Nanobody variants against 50S ribosomal protein L18

Target, 50S ribosomal protein L18 from Pentapetalae: MMKSKYVLRVFLSAKHMTANVVEWNERRVVAEASTVEHAISNAFEWGRSCNEKAAESIGEVLAMRLKTEEPGARSGVHIDVENEIKKKGVECKEGIWAVINALRNRGVKVITDEDHNKGS

Starting nanobody, numbered sequentially along the chain: QVQLQESGGGLVQPGGSLRLSCAASGFTIIIYSMSWVRQAPGEGREWVSYIEAFEGTTYYADSVKGRFTIARDNVKNTLYLLMDSLKSDDTAVYYCARKQGATGPYSDLSGYRVWGQGTQVTVSS

In silico complex, binder last:
């Protein structure tokens, strides 16, 4: 019997930011939130795909949906922050952390590569 | 556990009205986008109407636009489809469904993972 592992992923396009939590073994998207959604895009007057306010709203909505879909995932969601920053660029660092911090503020334990090294 | 239960179907004459209800349990409907979908006898499922999470922007299939209204009552945790000016072509089993992904077209039925059992609407003279 394989134990579930949950991974937070962040995606950027020219106009949109999306975050989801995936159950690793089945590659099953457990919960998702995106600036494609009217309520999240309307959370700021105008912005770019890596906007911190939009990212905060994504994290808040994602946390709500995660609680519904997979409450057990709230005790451990993993993300390799350094790798995400390398792939998306340093200019998106604040947006990635805004998602993480919004999840943490809503009681989701987010485990990062920095926690592994030094505790964040 | 997440469940959807439709009710309110029945037999109605052309030109009549009907209100369908979809009671949700195990989740709060405002945090998800939801649709009504119908299946006529011998046909595939046809997307009918959609309401977005939170702000509640609504969309309708061309065949029902101006006649049907999707609405929700967040206190009762219930989705509605108000149907006016019913035609024989509206005869179908009506399902409510909850969209799973945040992206993807609202009319793409593969994006819906939670479905009710359906309620029969029959429009006949």
């Amino acid at each position: 019997m394989m134990k579930s592992k949950y991974v937070l992923r962040v995606f950027l396009s020219a106009k949109h930011m999306t975050a989801n939590v995936v159950e690793w073994n089945e590659r099953r998207v457990v919960a998702e939130a995106s600036t494609v959604e009217h309520a999240i895009s309307n959370a700021f007057e105008w912005g770019r795909s890596c906007n911190e306010k939009a990212a905060e709203s994504i994290g808040e909505v994602l946390a709500m949906r995660l609680k519904t879909e997979e409450p057990g995932a709230r005790s451990g969601v993993h993300i390799d922050v350094e790798n995400e920053i390398k792939k998306k660029g340093v200019e998106c660092k604040e947006g990635i952390w805004a998602v993480i911090n919004a999840l943490r503020n809503r009681g989701v334990k987010v485990i990062t590569d920095e926690d592994h090294n030094k505790g964040s | 556990q997440v469940q959807l239960q439709e009710s309110g179907g029945g037999l109605v004459q052309p030109g009549g009205s009907l209100r369908l209800s979809c009671a949700a349990s195990g989740f709060t409907i405002i945090i998800y986008s939801m649709s009504w979908v119908r299946q006529a006898p011998g046909e595939g499922r046809e997307w009918v109407s959609y309401i977005e999470a939170f702000e509640g922007t609504t969309y309708y299939a061309d065949s029902v636009k101006g006649r049907f209204t999707i609405a929700r009552d967040n206190v009762k945790n219930t989705l509605y489809l108000l149907m006016d000016s019913l035609k024989s072509d509206d005869t179908a089993v009506y399902y409510c469904a909850r969209k799973q992904g945040a992206t993807g077209p609202y009319s793409d039925l593969s994006g819906y993972r939670v479905w009710g059992q359906g309620t029969q609407v029959t429009v006949s003279s």

The structures and binding effects described here are computed estimates, presumably sensible but never measured.

The first candidate combined Y32R in CDR1 with G101K in CDR3, and its predicted affinity was far lower than that of the starting design, the initial reference. Tyr32 had rested against the target's helical Arg65 and Thr68 and hydrogen-bonded to Glu69, while Gly101 only grazed target Glu32. The variant could not be placed reliably. Trading a ring for a positive charge beside Arg65 may have hurt, though the lysine could also have contributed.

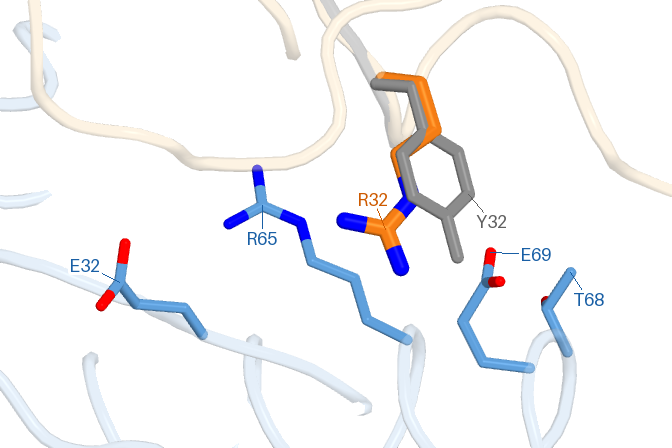
Y32R overlaid on the reference pose near target Arg65, Thr68 and Glu69, with the old side chain gray, the new one orange and target residues blue. Throughout, dashed lines are the polar contacts of just the one model drawn; only those that persist from model to model count as bonds in the text.

E52Y in CDR2, together with A102N in CDR3, was predicted to weaken binding greatly. Glu52 had packed against target His38 and hydrogen-bonded to its backbone. Ala102 had fitted against target Glu32, Ala33 and Glu37, bonding to Glu32 through its own backbone. No convincing pose emerged, so crowding by the larger side chains is only a possible explanation.

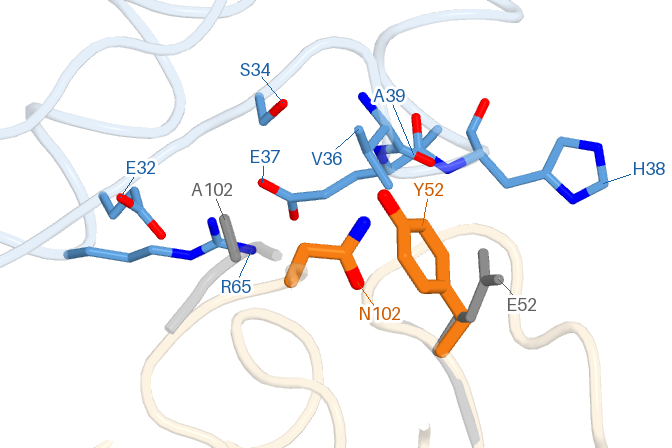
E52Y and A102N overlaid on the reference pose near target Glu32, Glu37 and His38.

The candidate carrying F54I and G101N was far inferior by the score. Phe54 in CDR2 had covered a hydrophobic patch formed by the target's helical Ala39, Val61 and Met64. A smaller, branched isoleucine might cover it poorly, but the variant's placement was uncertain and the edit at 101 confounded the comparison.

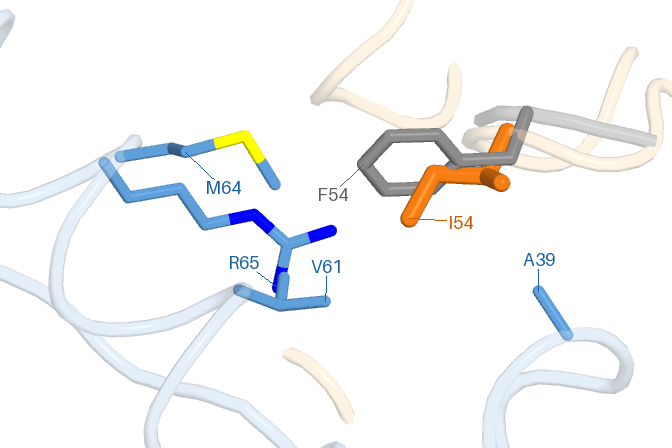
F54I beside target Ala39, Val61 and Met64.

With T57N and Q100N, predicted affinity was lower. CDR2 position 57 brushed target His38 both before and after. In CDR3, Gln100 had lightly touched target Val30 and Glu69, whereas the shorter asparagine just reached Glu32. Such marginal contacts did not explain the loss.

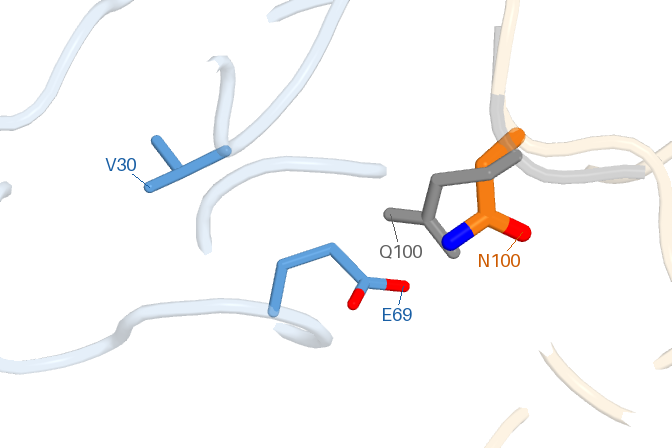
Q100N near target Val30 and Glu69.

Pairing I31E with Q100F gave a much lower predicted affinity. Ile31 in CDR1 had lain against target Met64 and Arg65, with its backbone hydrogen-bonded to Arg65. Putting a carboxylate against methionine could be costly even with an arginine nearby, although there was no dependable pose to show what either new residue did.

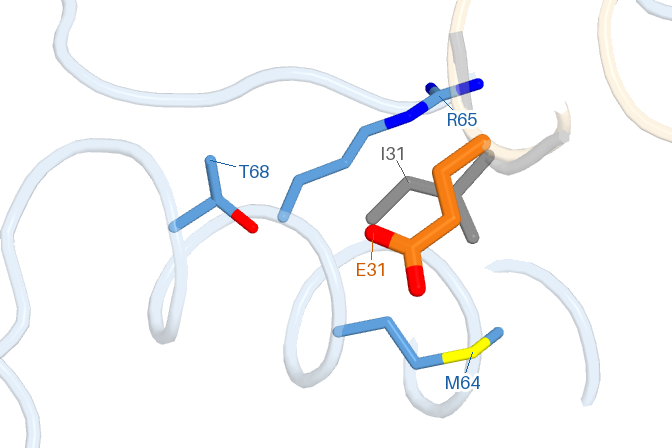
I31E beside target Met64, Arg65 and Thr68.

G26E and G101E together were predicted to weaken binding sharply. Gly26 in CDR1 had skimmed target Thr68, and Gly101 had skimmed target Glu32. The new contacts could not be established. Repulsion between Glu101 and that target glutamate is plausible, as is a cost from losing glycine's backbone freedom.

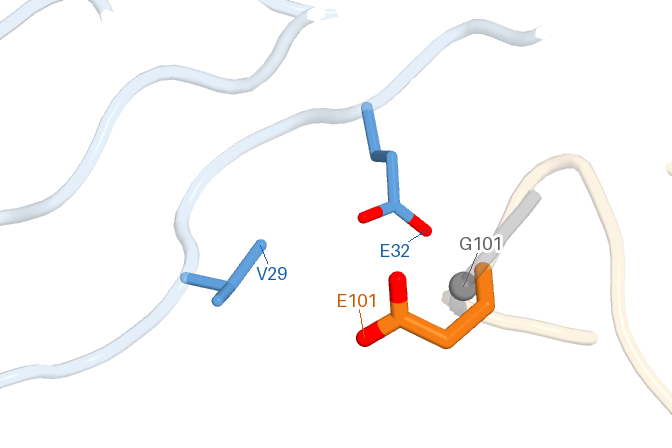
G101E overlaid on the reference pose near target Val29 and Glu32.

The next candidate, I31Y with F54Y, was greatly inferior by the score. Both original residues had contacted target Met64, and the variant found no reliable binding position. This largely nonpolar patch may have had little room for extra bulk or for hydroxyl groups needing partners.

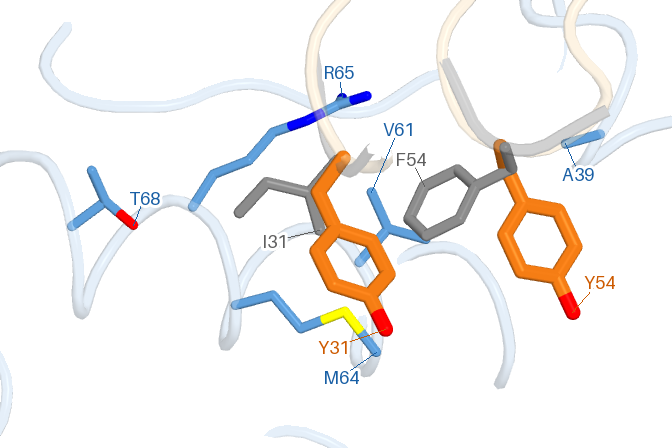
I31Y and F54Y overlaid on the reference pose near target Ala39, Val61, Met64 and Arg65.

E55D with G101L was predicted to strengthen binding, and this candidate became the reference. Glu55 in CDR2 had packed against target Ala39, while the shorter aspartate only brushed His38, Ala39 and Asn42. Leu101 gained packing against target Val29 that glycine had lacked, and the binder's Gln100 now hydrogen-bonded to the backbone of target Val30. The added hydrophobic contact could account for the gain, though neither edit was tested alone.

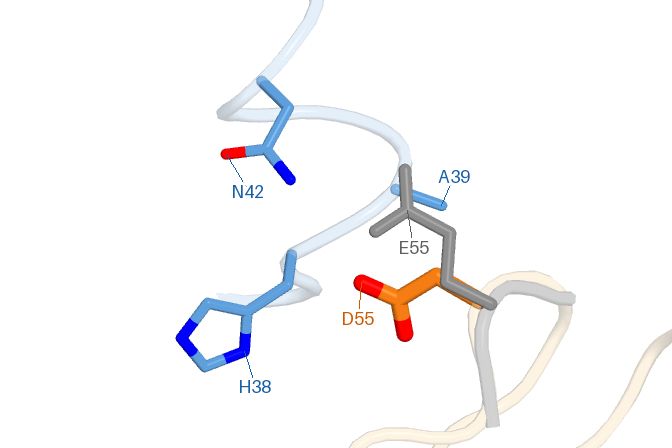
E55D near target His38, Ala39 and Asn42.

Adding A102P and T103S in CDR3 gave a higher predicted affinity, and both edits passed into the reference. Proline kept the packing against target Glu32 and Glu37 but lost Ala33 and, having no amide hydrogen, the backbone bond to Glu32. Ser103 gave up threonine's packing against target Thr18, kept its backbone bond to Glu32 and added a side-chain hydrogen bond there. A hydroxyl well placed against this strand's carboxylate may have outweighed the losses.

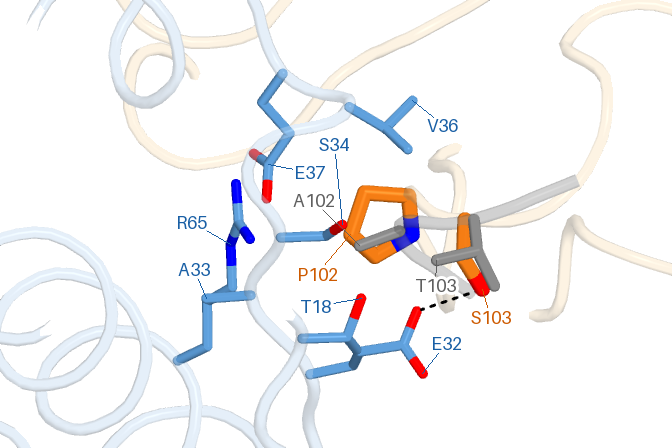
A102P and T103S near target Thr18, Glu32, Ala33 and Glu37.

I31V and L101W made a candidate inferior by the score to this reference. Valine held on to target Arg65 but no longer reached Met64, and tryptophan sat against target Val29 as leucine had. The binder's Gln100 and Arg113 lost their hydrogen bonds to the target backbone at Val30 and Val29, respectively. New packing of Asp55 against target His38 and Pro102 against target Ala33 apparently did not compensate.

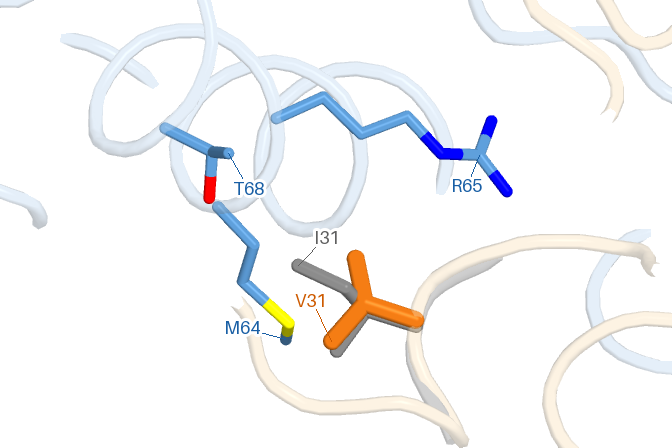
I31V beside target Met64, Arg65 and Thr68.

For I31F with E52I, predicted affinity was far lower. In the reference, Glu52 hydrogen-bonded to both the backbone and the side chain of target His38, which an isoleucine side chain cannot do. Phenylalanine may also have been too bulky for Ile31's place against target Met64 and Arg65. The modelled complex was too uncertain to distinguish these possibilities.

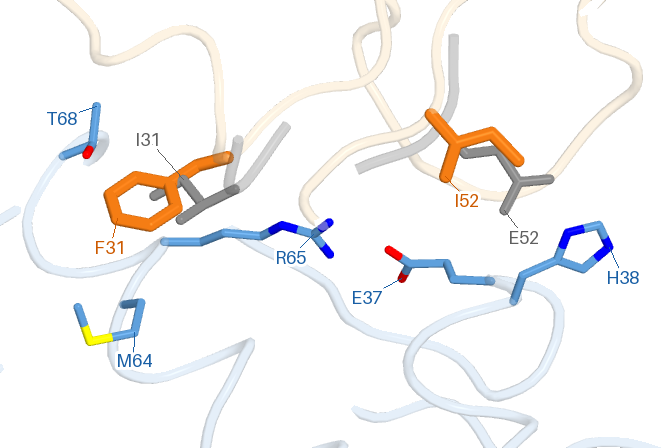
I31F and E52I near target His38, Met64 and Arg65.

Combining I31V with the reversion P102A was predicted to weaken binding. Val31 kept its backbone bond to target Arg65 but lost the packing against Met64 and Arg65. Ala102 regained its backbone bond to target Glu32, while the binder's Arg113 let go of target Val29. Both candidates with Val31 thus lost Met64, suggesting that isoleucine's extra carbon was useful.

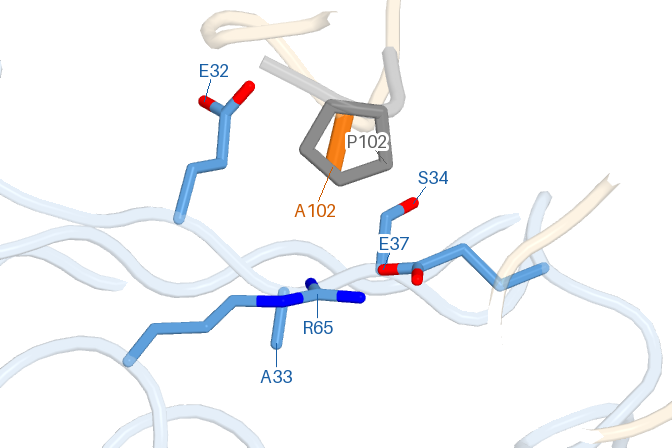
P102A near target Glu32, Ala33 and Glu37.

R98S and R113Q, both in CDR3, left the design far inferior by the score. Arg98 had formed a salt bridge with target Glu69, and Arg113 had bonded to the backbone of target Val29. No trustworthy pose remained. Losing the salt bridge is a plausible cause, since serine has neither the charge nor the reach, and other candidates had shed the Arg113 bond at less cost.

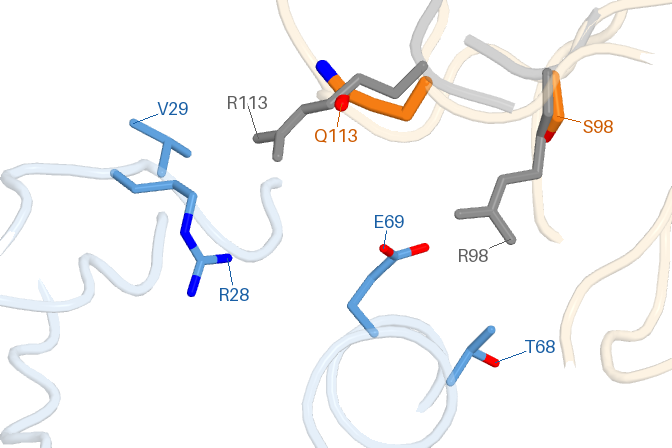
R98S and R113Q overlaid on the reference pose near target Val29 and Glu69.

With Q100W and P102A, predicted affinity was lower. Tryptophan leaned against target Val29 and Val30 in place of glutamine's hydrogen bond to the Val30 backbone. Ala102 again bonded to target Glu32, and the binder's Arg113 again lost its bond. This edge of the target may suit a long polar partner at position 100 better than extra hydrophobic surface.

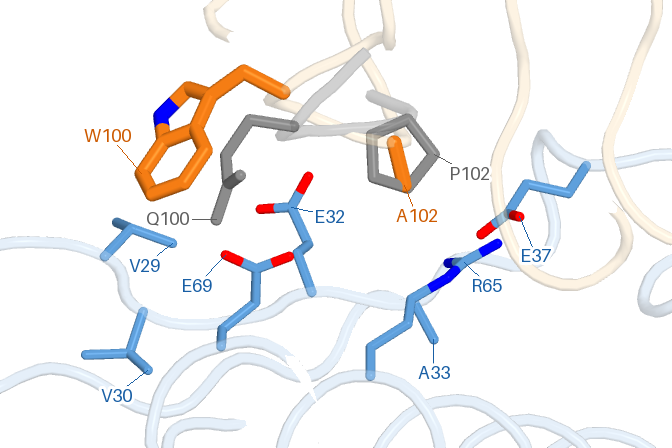
Q100W and P102A near target Val29, Val30, Glu32 and Glu37.

The CDR2 edits E52R and D55S were predicted to weaken binding severely. Glu52 had held target His38 through packing and hydrogen bonds, whereas Asp55 had only grazed target His38 and Ala39. The variant could not be positioned with confidence. A longer side chain of opposite charge at 52 would probably break those bonds, though removing the charge at 55 may also have mattered.

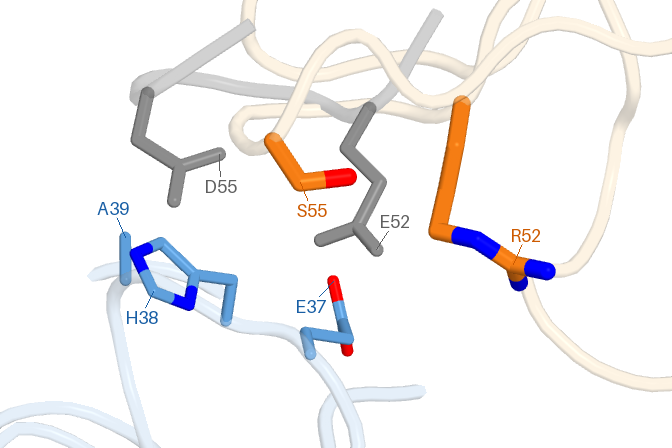
E52R and D55S near target Glu37, His38 and Ala39.

P102A with S107D was superior by the score and became the reference. Ala102 recovered its backbone bond to target Glu32 and kept the packing against Glu32 and Glu37. The binder's Glu52 gained packing against target Glu37, and Gln100 picked up a bond to the target's Val29 backbone as Arg113 lost its own. CDR3 position 107 made no consistent target contact as either residue. Since the other P102A candidates were inferior, Asp107 may have helped indirectly through loop shape or charge, but its contacts offered no explanation.

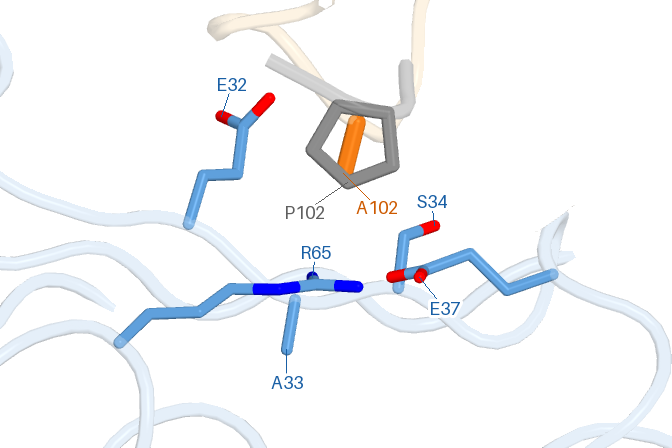
P102A near target Glu32, Ala33 and Glu37.

That candidate was the best overall, differing from the start by E55D, G101L, T103S and S107D. Its predicted affinity was far higher than the starting design's, and its interface was modelled with moderate confidence.

Final nanobody: QVQLQESGGGLVQPGGSLRLSCAASGFTIIIYSMSWVRQAPGEGREWVSYIEAFDGTTYYADSVKGRFTIARDNVKNTLYLLMDSLKSDDTAVYYCARKQLASGPYDDLSGYRVWGQGTQVTVSS

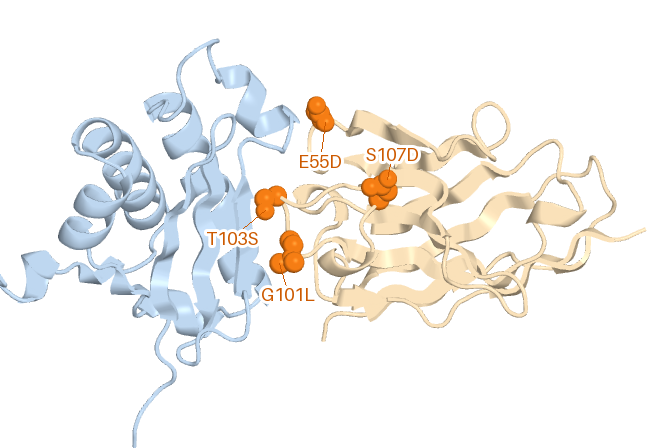
The final complex, with the target pale blue, the binder pale orange and the side chains that differ from the start as orange spheres.

Against the target's helices, the predictions favor a binder with an isoleucine-sized hydrophobe at 31 on Met64 and Arg65, and a phenyl ring at 54 over Ala39, Val61 and Met64. Around that patch they favor Tyr32 and Arg98 as partners for target Glu69, and Glu52 for target His38. In CDR3 they favor glutamine at 100 to reach the target backbone, leucine at 101 against target Val29, a compact residue at 102, and a serine hydroxyl at 103 for target Glu32. Because the edits came in pairs, each preference is an inference. On the same footing, the predictions argue against aromatic, charged or smaller residues at 31, charged or polar ones at 101, large rings at 100, and replacing the binder's Tyr32, Glu52, Phe54 or Arg98.